Variants of a nanobody designed against a bacterial HIT domain-containing protein

Target, a bacterial HIT domain-containing protein: MKDNNCIFCKIANGEIPSSTLYEDDDFRVILDISPASKGHALILPKEHYNNIGVVPNTLSCRIPELAAKIGIASQKALGASGYNILVNTGESAGQTVFHCHIHIIPRYDNEKGILTWSLSEKAKENLENTLNSMKEALVNE

Starting nanobody, numbered sequentially along its chain: QLQLVESGGGLVQAGGSMRLSCAASRNTAYFEMGWHRQAPGKQRELVAKIILLFIEYADSVKGRFTISRDNTKNTVYLQMNSLKVEDTAVYYCAAYDFSYNREYWGQGTQVTVSS

Predicted starting complex, target first:
């Protein structure tokens, strides 16, 4: 399913030219035009899905392998020492384009990591209740 | 909220060159960015637009004007060469945010081409 006003639908389906690394019937991988690091890439499903949680399993199961291939290529071609695979889901997690896209962000020696977090004392309160609530949600369909 | 600030306008003689800049207050890499102009007594018209790698120009400026961008500075440029008196107008930077269907405009910068 495509969305005529979605910029990532247009890019994924070739309506707007891009720096394409890889393409098949279901995905297009491009270099990000505003990269966080050299070789920063985006995996774009060609069908419109708002986020990773609604991508059919037949497609979503292919994303980790494709992401790893791109990350490995950045190590071989660009000298990256590692890479992040990042999927932002929802505005609170930093999603700004509501078409599922997976970031592959190569990392290099002498760079500080950009994906760190501080411990939250409040978040560990009542850990058992949090566990049980999440387990219940996973069982109910 | 997105702010767009144009700069670089002014007075130039016919045949001359001028570069306009549009600085955005945040990342616009996946926006449609463009320049429009409005001559006295006329309606605002598209001059050039850029969407990722796609660029489109008005027929009246093809070959003379070049739109470009520097995403590290969140800035879009319009290089205007071989300027004509009929290029005299207020030039506006515009941005369209596809995620929210929202349009943004700068305040405009005056370009005056004298004969």
């Amino acid at each position: 399913m495509k969305d005529n006003n979605c910029i990532f639908c247009k890019i994924a389906n070739g309506e707007i030219p891009s720096s394409t690394l890889y393409e098949d019937d279901d995905f297009r991988v491009i270099l990000d035009i505003s990269p966080a690091s050299k070789g920063h890439a985006l995996i774009l499903p060609k069908e419109h899905y708002n986020n990773i949680g609604v991508v059919p399993n037949t497609l979503s199961c292919r994303i980790p392998e494709l992401a790893a291939k791109i990350g490995i290529a950045s190590q071989k071609a660009l000298g990256a020492s590692g890479y992040n695979i990042l999927v932002n889901t929802g505005e609170s997690a930093g999603q700004t384009v509501f078409h599922c896209h997976i970031h592959i962000i190569p990392r290099y020696d002498n760079e500080k990591g950009i994906l760190t977090w501080s411990l939250s004392e409040k978040a560990k309160e009542n850990l058992e209740n949090t566990l049980n609530s999440m387990k219940e949600a996973l069982v109910n369909e | 909220q997105l702010q767009l600030v144009e700069s670089g306008g002014g007075l130039v003689q016919a045949g001359g060159s001028m570069r306009l800049s549009c600085a955005a207050s945040r990342n616009t890499a996946y926006f449609e960015m463009g320049w429009h102009r409005q001559a006295p007594g006329k309606q605002r018209e598209l001059v050039a637009k850029i969407i990722l790698l796609f660029i489109e120009y008005a027929d009246s400026v093809k070959g003379r004007f070049t739109i470009s961008r520097d995403n590290t500075k969140n800035t879009v440029y319009l290089q205007m060469n071989s300027l004509k008196v009929e290029d005299t107008a207020v030039y506006y930077c515009a941005a369209y945010d596809f995620s929210y269907n929202r349009e943004y405009w700068g305040q405009g910068t005056q370009v005056t081409v004298s004969s």

Nothing was measured in the laboratory; all structures and effects on binding were computed predictions.

1. The first candidate changed the binder's tyrosine 30 to tryptophan in CDR1, and serine 99 to histidine and asparagine 101 to threonine in CDR3. The starting design had no reliable placement on the target, so the original residues' contacts were unknown. Binding was expected to be weaker than that of the start. The variant could not be placed reliably either, and no single edit could be blamed.

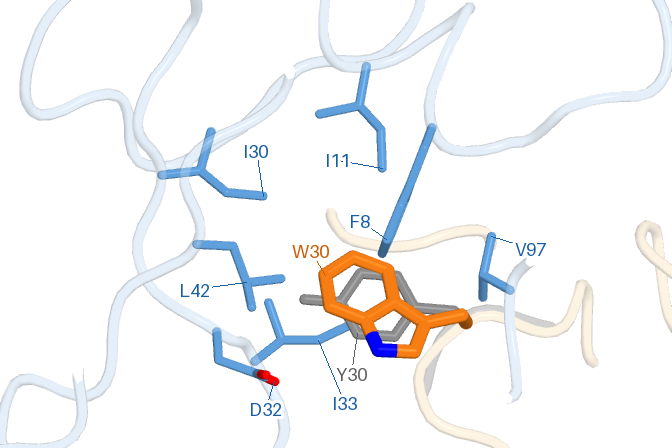
Tyrosine 30 to tryptophan near target Phe8, Ile11, Asp32 and Ile33, with the old side chain in gray, the new one in orange and target residues in blue. These views use one predicted model apiece and draw its polar contacts as dashes; the text goes by what most predictions agree on, which may be fewer bonds.

2. Again from the start, the binder's tyrosine 100, a CDR3 residue with no assignable contacts, was changed to tryptophan. In this variant, the predicted hold on the target was weaker. Tryptophan enlarged the ring and removed the hydroxyl, but the binding geometry was too uncertain to show whether either mattered.

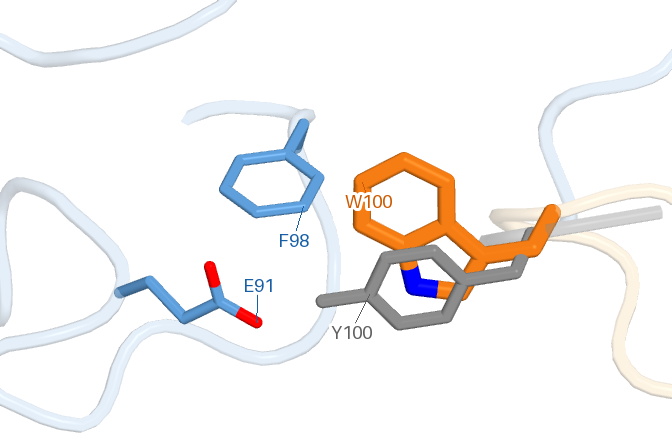
Tyrosine 100 to tryptophan, with target Glu91 and Phe98.

3. This candidate changed the binder's tyrosine 96 to valine, at another CDR3 position whose partners were unresolved. Its modelled engagement with the target faded relative to the start. A small branched side chain had replaced an aromatic ring, but there were no trustworthy contacts to explain the decline.

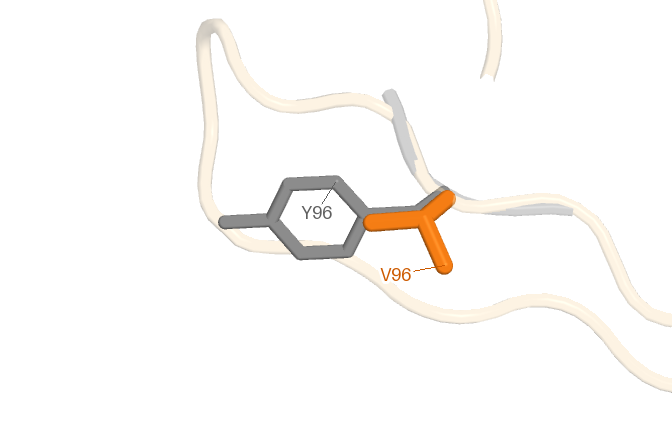
Tyrosine 96 to valine, with the old binder laid onto the new pose and no target residue close enough to draw.

4. Three binder edits were combined: tyrosine 30 to asparagine, tyrosine 96 to phenylalanine and tyrosine 100 to arginine. None of these tyrosines had defined contacts. Binding was predicted to be weaker than for the start, which remained the best design so far. The complex stayed uncertain, and the three effects could not be separated.

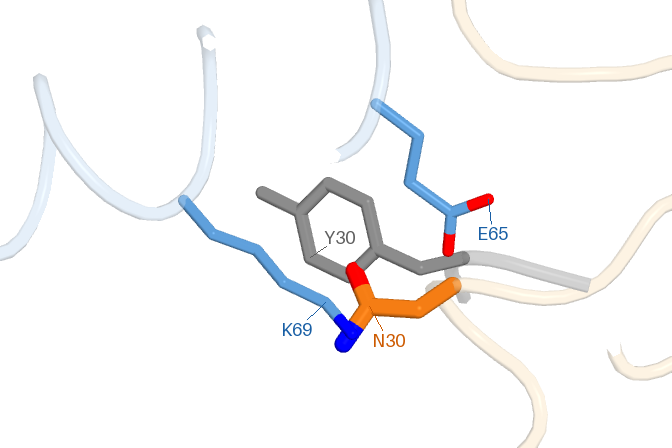
Tyrosine 30 to asparagine, with target Glu65 and Lys69 and the old binder laid onto the new pose.

5. The edits tyrosine 96 to phenylalanine and tyrosine 100 to arginine were next joined by asparagine 101 to isoleucine, all at CDR3 positions without known partners. The binder's computed hold on the target was weaker than at the start. No dependable interface emerged to suggest a cause.

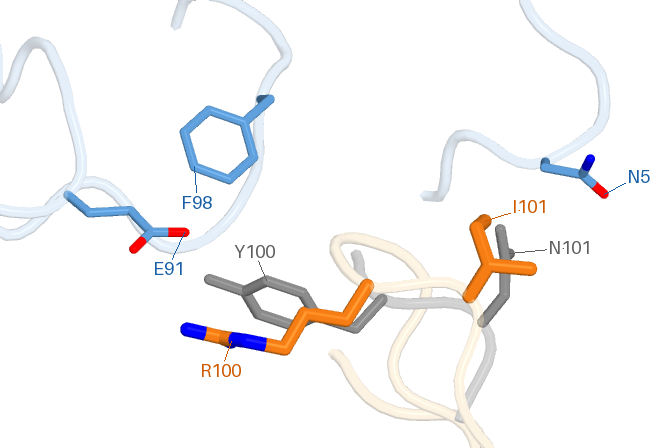
Tyrosine 100 to arginine and asparagine 101 to isoleucine, with target Asn5, Glu91 and Phe98.

6. This candidate changed phenylalanine 54 to leucine in CDR2, with tyrosine 96 to valine and asparagine 101 to glycine in CDR3. The old contacts were again undefined. Predicted engagement remained about steady, and the start was kept. The variant's placement was also unresolved. Because Val96 alone had been unfavorable, the other edits may have offset it.

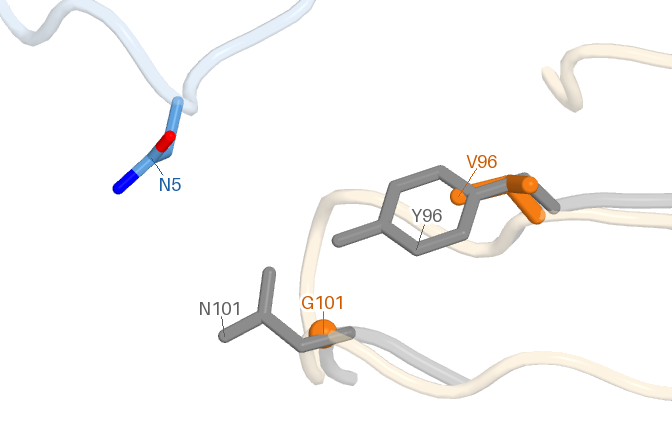
Asparagine 101 to glycine and tyrosine 96 to valine, with target Asn5.

7. The binder's phenylalanine 98 was changed to histidine and serine 99 to tyrosine, at neighboring CDR3 positions with no established contacts. Binding was expected to be weaker than for the start. With the binder's orientation still in doubt, no structural reason could be given.

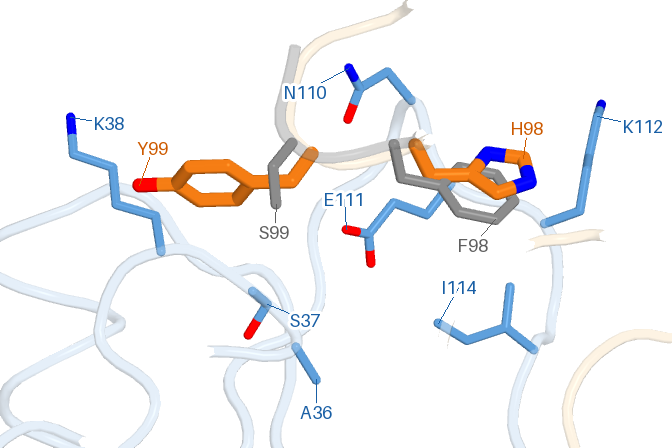
Serine 99 to tyrosine and phenylalanine 98 to histidine, with target Ser37, Lys38, Glu111 and Lys112 and the old binder laid onto the new pose.

8. The binder's asparagine 101, whose surroundings were likewise uncertain, was changed to aspartate. The predicted hold on the target was stronger, and this candidate became the best design so far. The binder could now be placed with confidence, although Asp101 only grazed target Asn5. The edit added a negative charge with little change in shape, and so marginal a contact did not explain the gain.

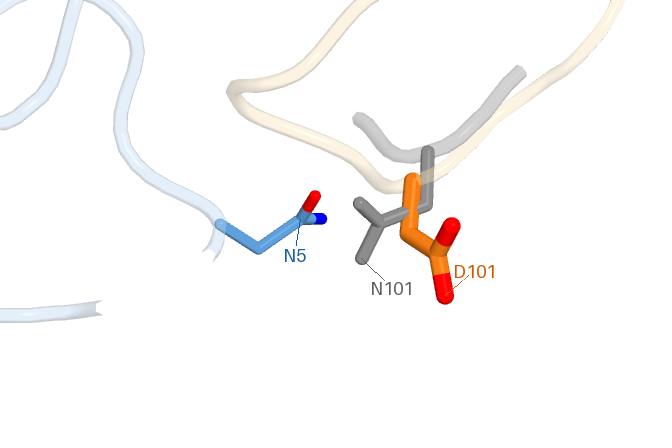
Asparagine 101 to aspartate, with target Asn5.

9. With Asp101 carried forward, leucine 53 in CDR2 was changed to asparagine. The leucine had rested against Pro17 and Ser18 in a target loop. Modelled engagement faded sharply, and the edit was dropped. The variant no longer had a well-defined position on the target. The polar amide of asparagine, held close to the backbone, probably offered too little nonpolar surface to lie against this loop.

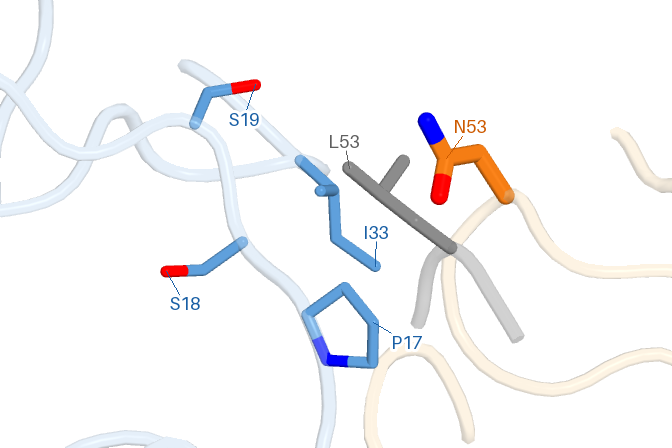
Leucine 53 to asparagine, with target Pro17, Ser18, Ser19 and Ile33.

10. The binder's tyrosine 30 was changed to lysine. The tyrosine had packed against target Phe8, Ile11, Asp32 and Ile33, forming hydrogen bonds to Asp32 and the backbone of Ile33. Binding was expected to be far weaker than for the best design so far. No new contacts could be assigned reliably. Although lysine can pair with aspartate, a flexible charged chain was probably a poor substitute for a ring in this largely hydrophobic site.

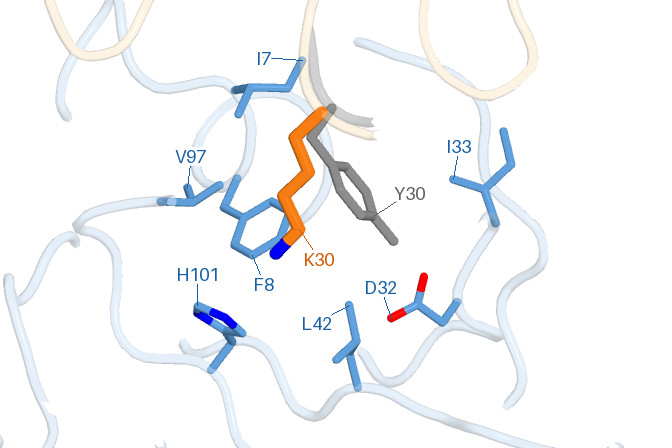
Tyrosine 30 to lysine, laid onto the earlier design's pose, with target Ile7, Phe8, Asp32 and Ile33.

11. This candidate changed the binder's leucine 52 to phenylalanine and tyrosine 100 to arginine. Leu52, in CDR2, had touched target Ile11, Ile16, Ser18 and Ile33, while Tyr100 had hydrogen-bonded to target Glu91 and leaned on target Phe98. The computed hold was stronger, and both edits were carried forward. Phe52 kept the leucine's partners and added target Ile30, and Arg100 formed a salt bridge with Glu91 while staying against target Phe98. Elsewhere, binder Tyr30 traded packing on target Ile33 for Val97, and binder Leu53 reached Ile33. The charge pair, the repacking or both may have contributed.

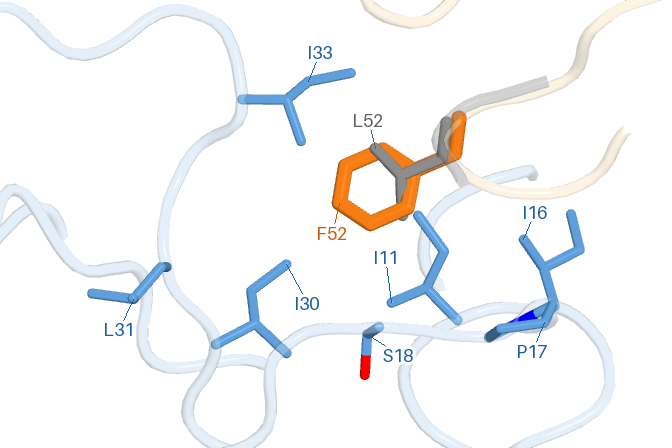
Leucine 52 to phenylalanine, with target Ile11, Ile16, Ser18, Ile30 and Ile33.

12. The binder's phenylalanine 52, which had lain against target Ile11, Ile16, Ser18, Ile30 and Ile33, was changed to alanine. Predicted engagement intensified, making this the best design so far. Ala52 only brushed target Ile11, Ile16 and Ile33. However, binder Tyr30 left target Val97, packed against Ile33 again and gained a hydrogen bond to its backbone. A small residue at 52 may have let Tyr30 settle more favorably, outweighing the lost packing.

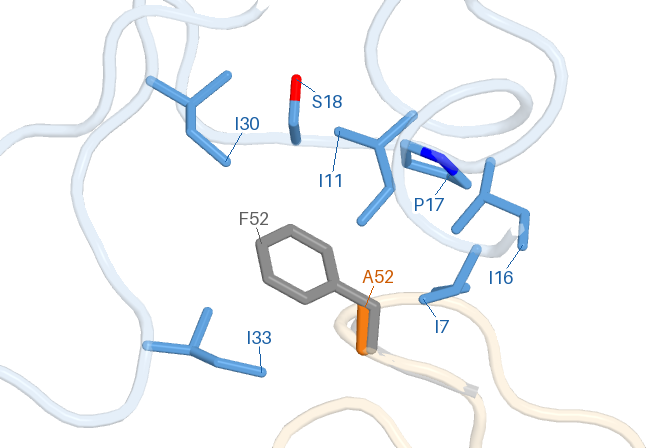
Phenylalanine 52 to alanine, with target Ile11, Ile16, Ile30 and Ile33.

13. On the Ala52 binder, leucine 53 was changed to glutamate, phenylalanine 54 to tyrosine and arginine 100 to tyrosine. Leu53 had contacted target Pro17, Ser18 and Ile33, and Phe54 had touched Pro17. Arg100 had paired with target Glu91 and rested on target Phe98. Binding was expected to be stronger than for the best design so far, and all three edits were kept. Glu53 retained the leucine's contacts and extended to target Ser19, hydrogen-bonding to both its side chain and its backbone. Tyr54 stayed on Pro17, and Tyr100 replaced the salt bridge with a hydrogen bond while still touching target Phe98. Glutamate plausibly suited the loop because its methylenes could pack while its carboxylate accepted hydrogen bonds, but its contribution was not isolated.

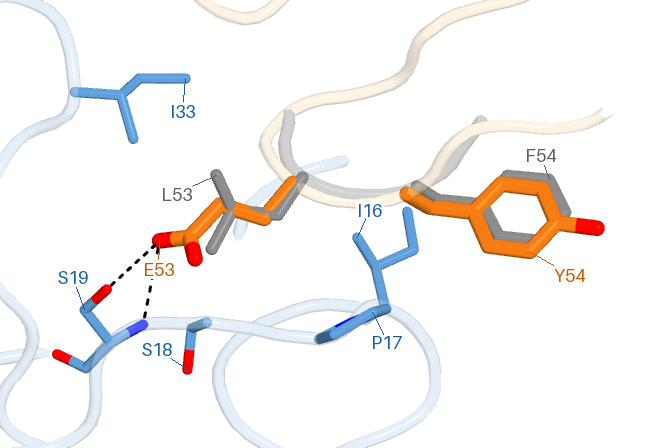
Leucine 53 to glutamate and phenylalanine 54 to tyrosine, with target Pro17, Ser18, Ser19 and Ile33.

14. This candidate changed the binder's tyrosine 30 to asparagine and serine 99 to threonine. Tyr30 had sat among target Ile7, Phe8, Ile11, Asp32 and Ile33, hydrogen-bonding to the last two. Ser99 had hydrogen-bonded to the backbone of target Thr96 and touched target Phe98. The modelled hold was far weaker, and neither edit was kept. The binder lost its defined placement. Asparagine was probably too small and polar to replace the ring, although threonine's extra methyl group could also have interfered.

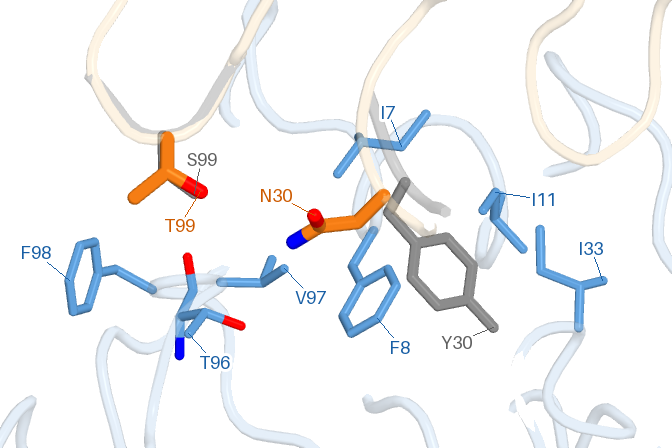
Tyrosine 30 to asparagine and serine 99 to threonine, laid onto the earlier design's pose, with target Phe8, Ile11, Ile33, Thr96 and Phe98.

15. The binder's tyrosine 30, with the same packing and hydrogen bonds to target Asp32 and Ile33, was changed to isoleucine. Predicted engagement fell far below that of the best design so far. The resulting complex was too uncertain to yield contacts. Hydrophobicity alone appeared insufficient here, as isoleucine lacked both the ring's reach and its hydrogen-bonding hydroxyl.

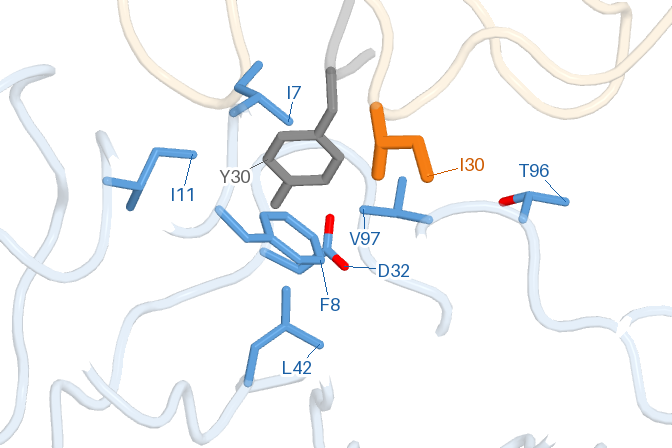
Tyrosine 30 to isoleucine, with target Ile7, Phe8, Ile11 and Asp32.

16. The binder's aspartate 101, in glancing contact with target Asn5, was changed back to asparagine. Binding was expected to be on par with that of the best design so far, and Asp101 was retained. Asn101 made a similarly faint contact. The charge apparently mattered little in this background, despite its predicted benefit in candidate 8.

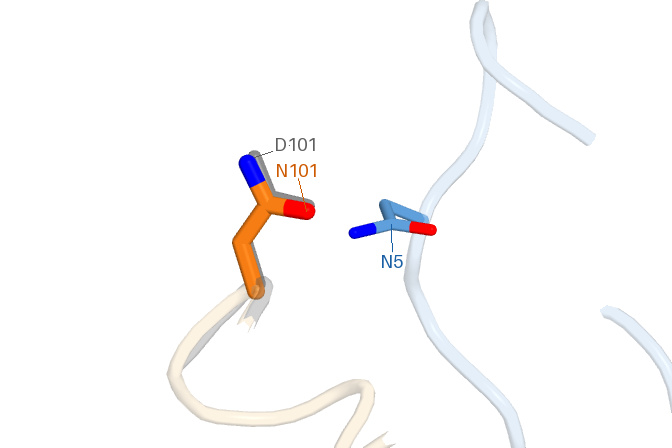
Aspartate 101 to asparagine, with target Asn5.

Candidate 13 was the best design overall, with a confidently modelled interface and far better predicted binding than the start. It differed from the start by leucine 52 to alanine, leucine 53 to glutamate, phenylalanine 54 to tyrosine and asparagine 101 to aspartate.

Final sequence: QLQLVESGGGLVQAGGSMRLSCAASRNTAYFEMGWHRQAPGKQRELVAKIIAEYIEYADSVKGRFTISRDNTKNTVYLQMNSLKVEDTAVYYCAAYDFSYDREYWGQGTQVTVSS

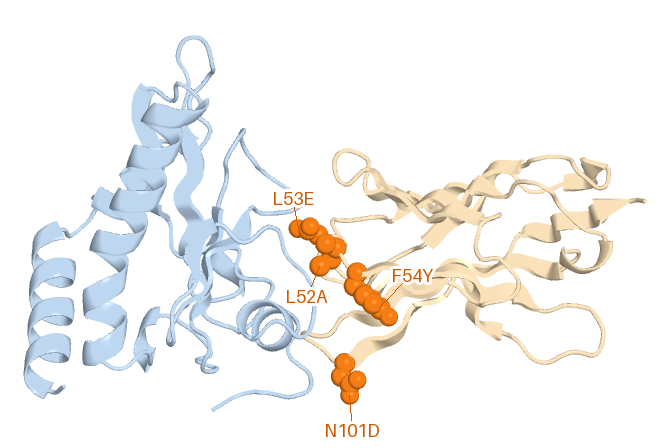
The whole final complex, with the target in pale blue, the binder in pale orange and side chains that differ from the start as orange spheres.

Against this target, the predictions most clearly favored tyrosine at binder position 30, with its ring against target Ile7, Phe8, Ile11 and Ile33 and hydrogen bonds to Asp32 and the Ile33 backbone. In CDR2, they favored alanine over phenylalanine at 52 and a side chain at 53 able to pack along target Pro17 and Ser18, with glutamate also bonding to Ser19. Binder Ile51 and Tyr54 added nonpolar packing on target Ile16 and Pro17, respectively, while binder Asn27, Ala29 and framework Asn71 engaged the target loop at Ile33 and Ser34.

In CDR3, the favored design placed aromatic Tyr96 and Phe98 against target Asn5, and a small Ser99 at the backbone of target Thr96. Binder position 100 accommodated tyrosine or arginine, each able to bond to target Glu91 while lying on target Phe98. Aspartate at 101 helped the starting design but was dispensable in the final one. The predictions argued most strongly against replacing binder Tyr30 or placing asparagine at 53, and also disfavored tryptophan at 100 and valine at 96 as single edits to the start.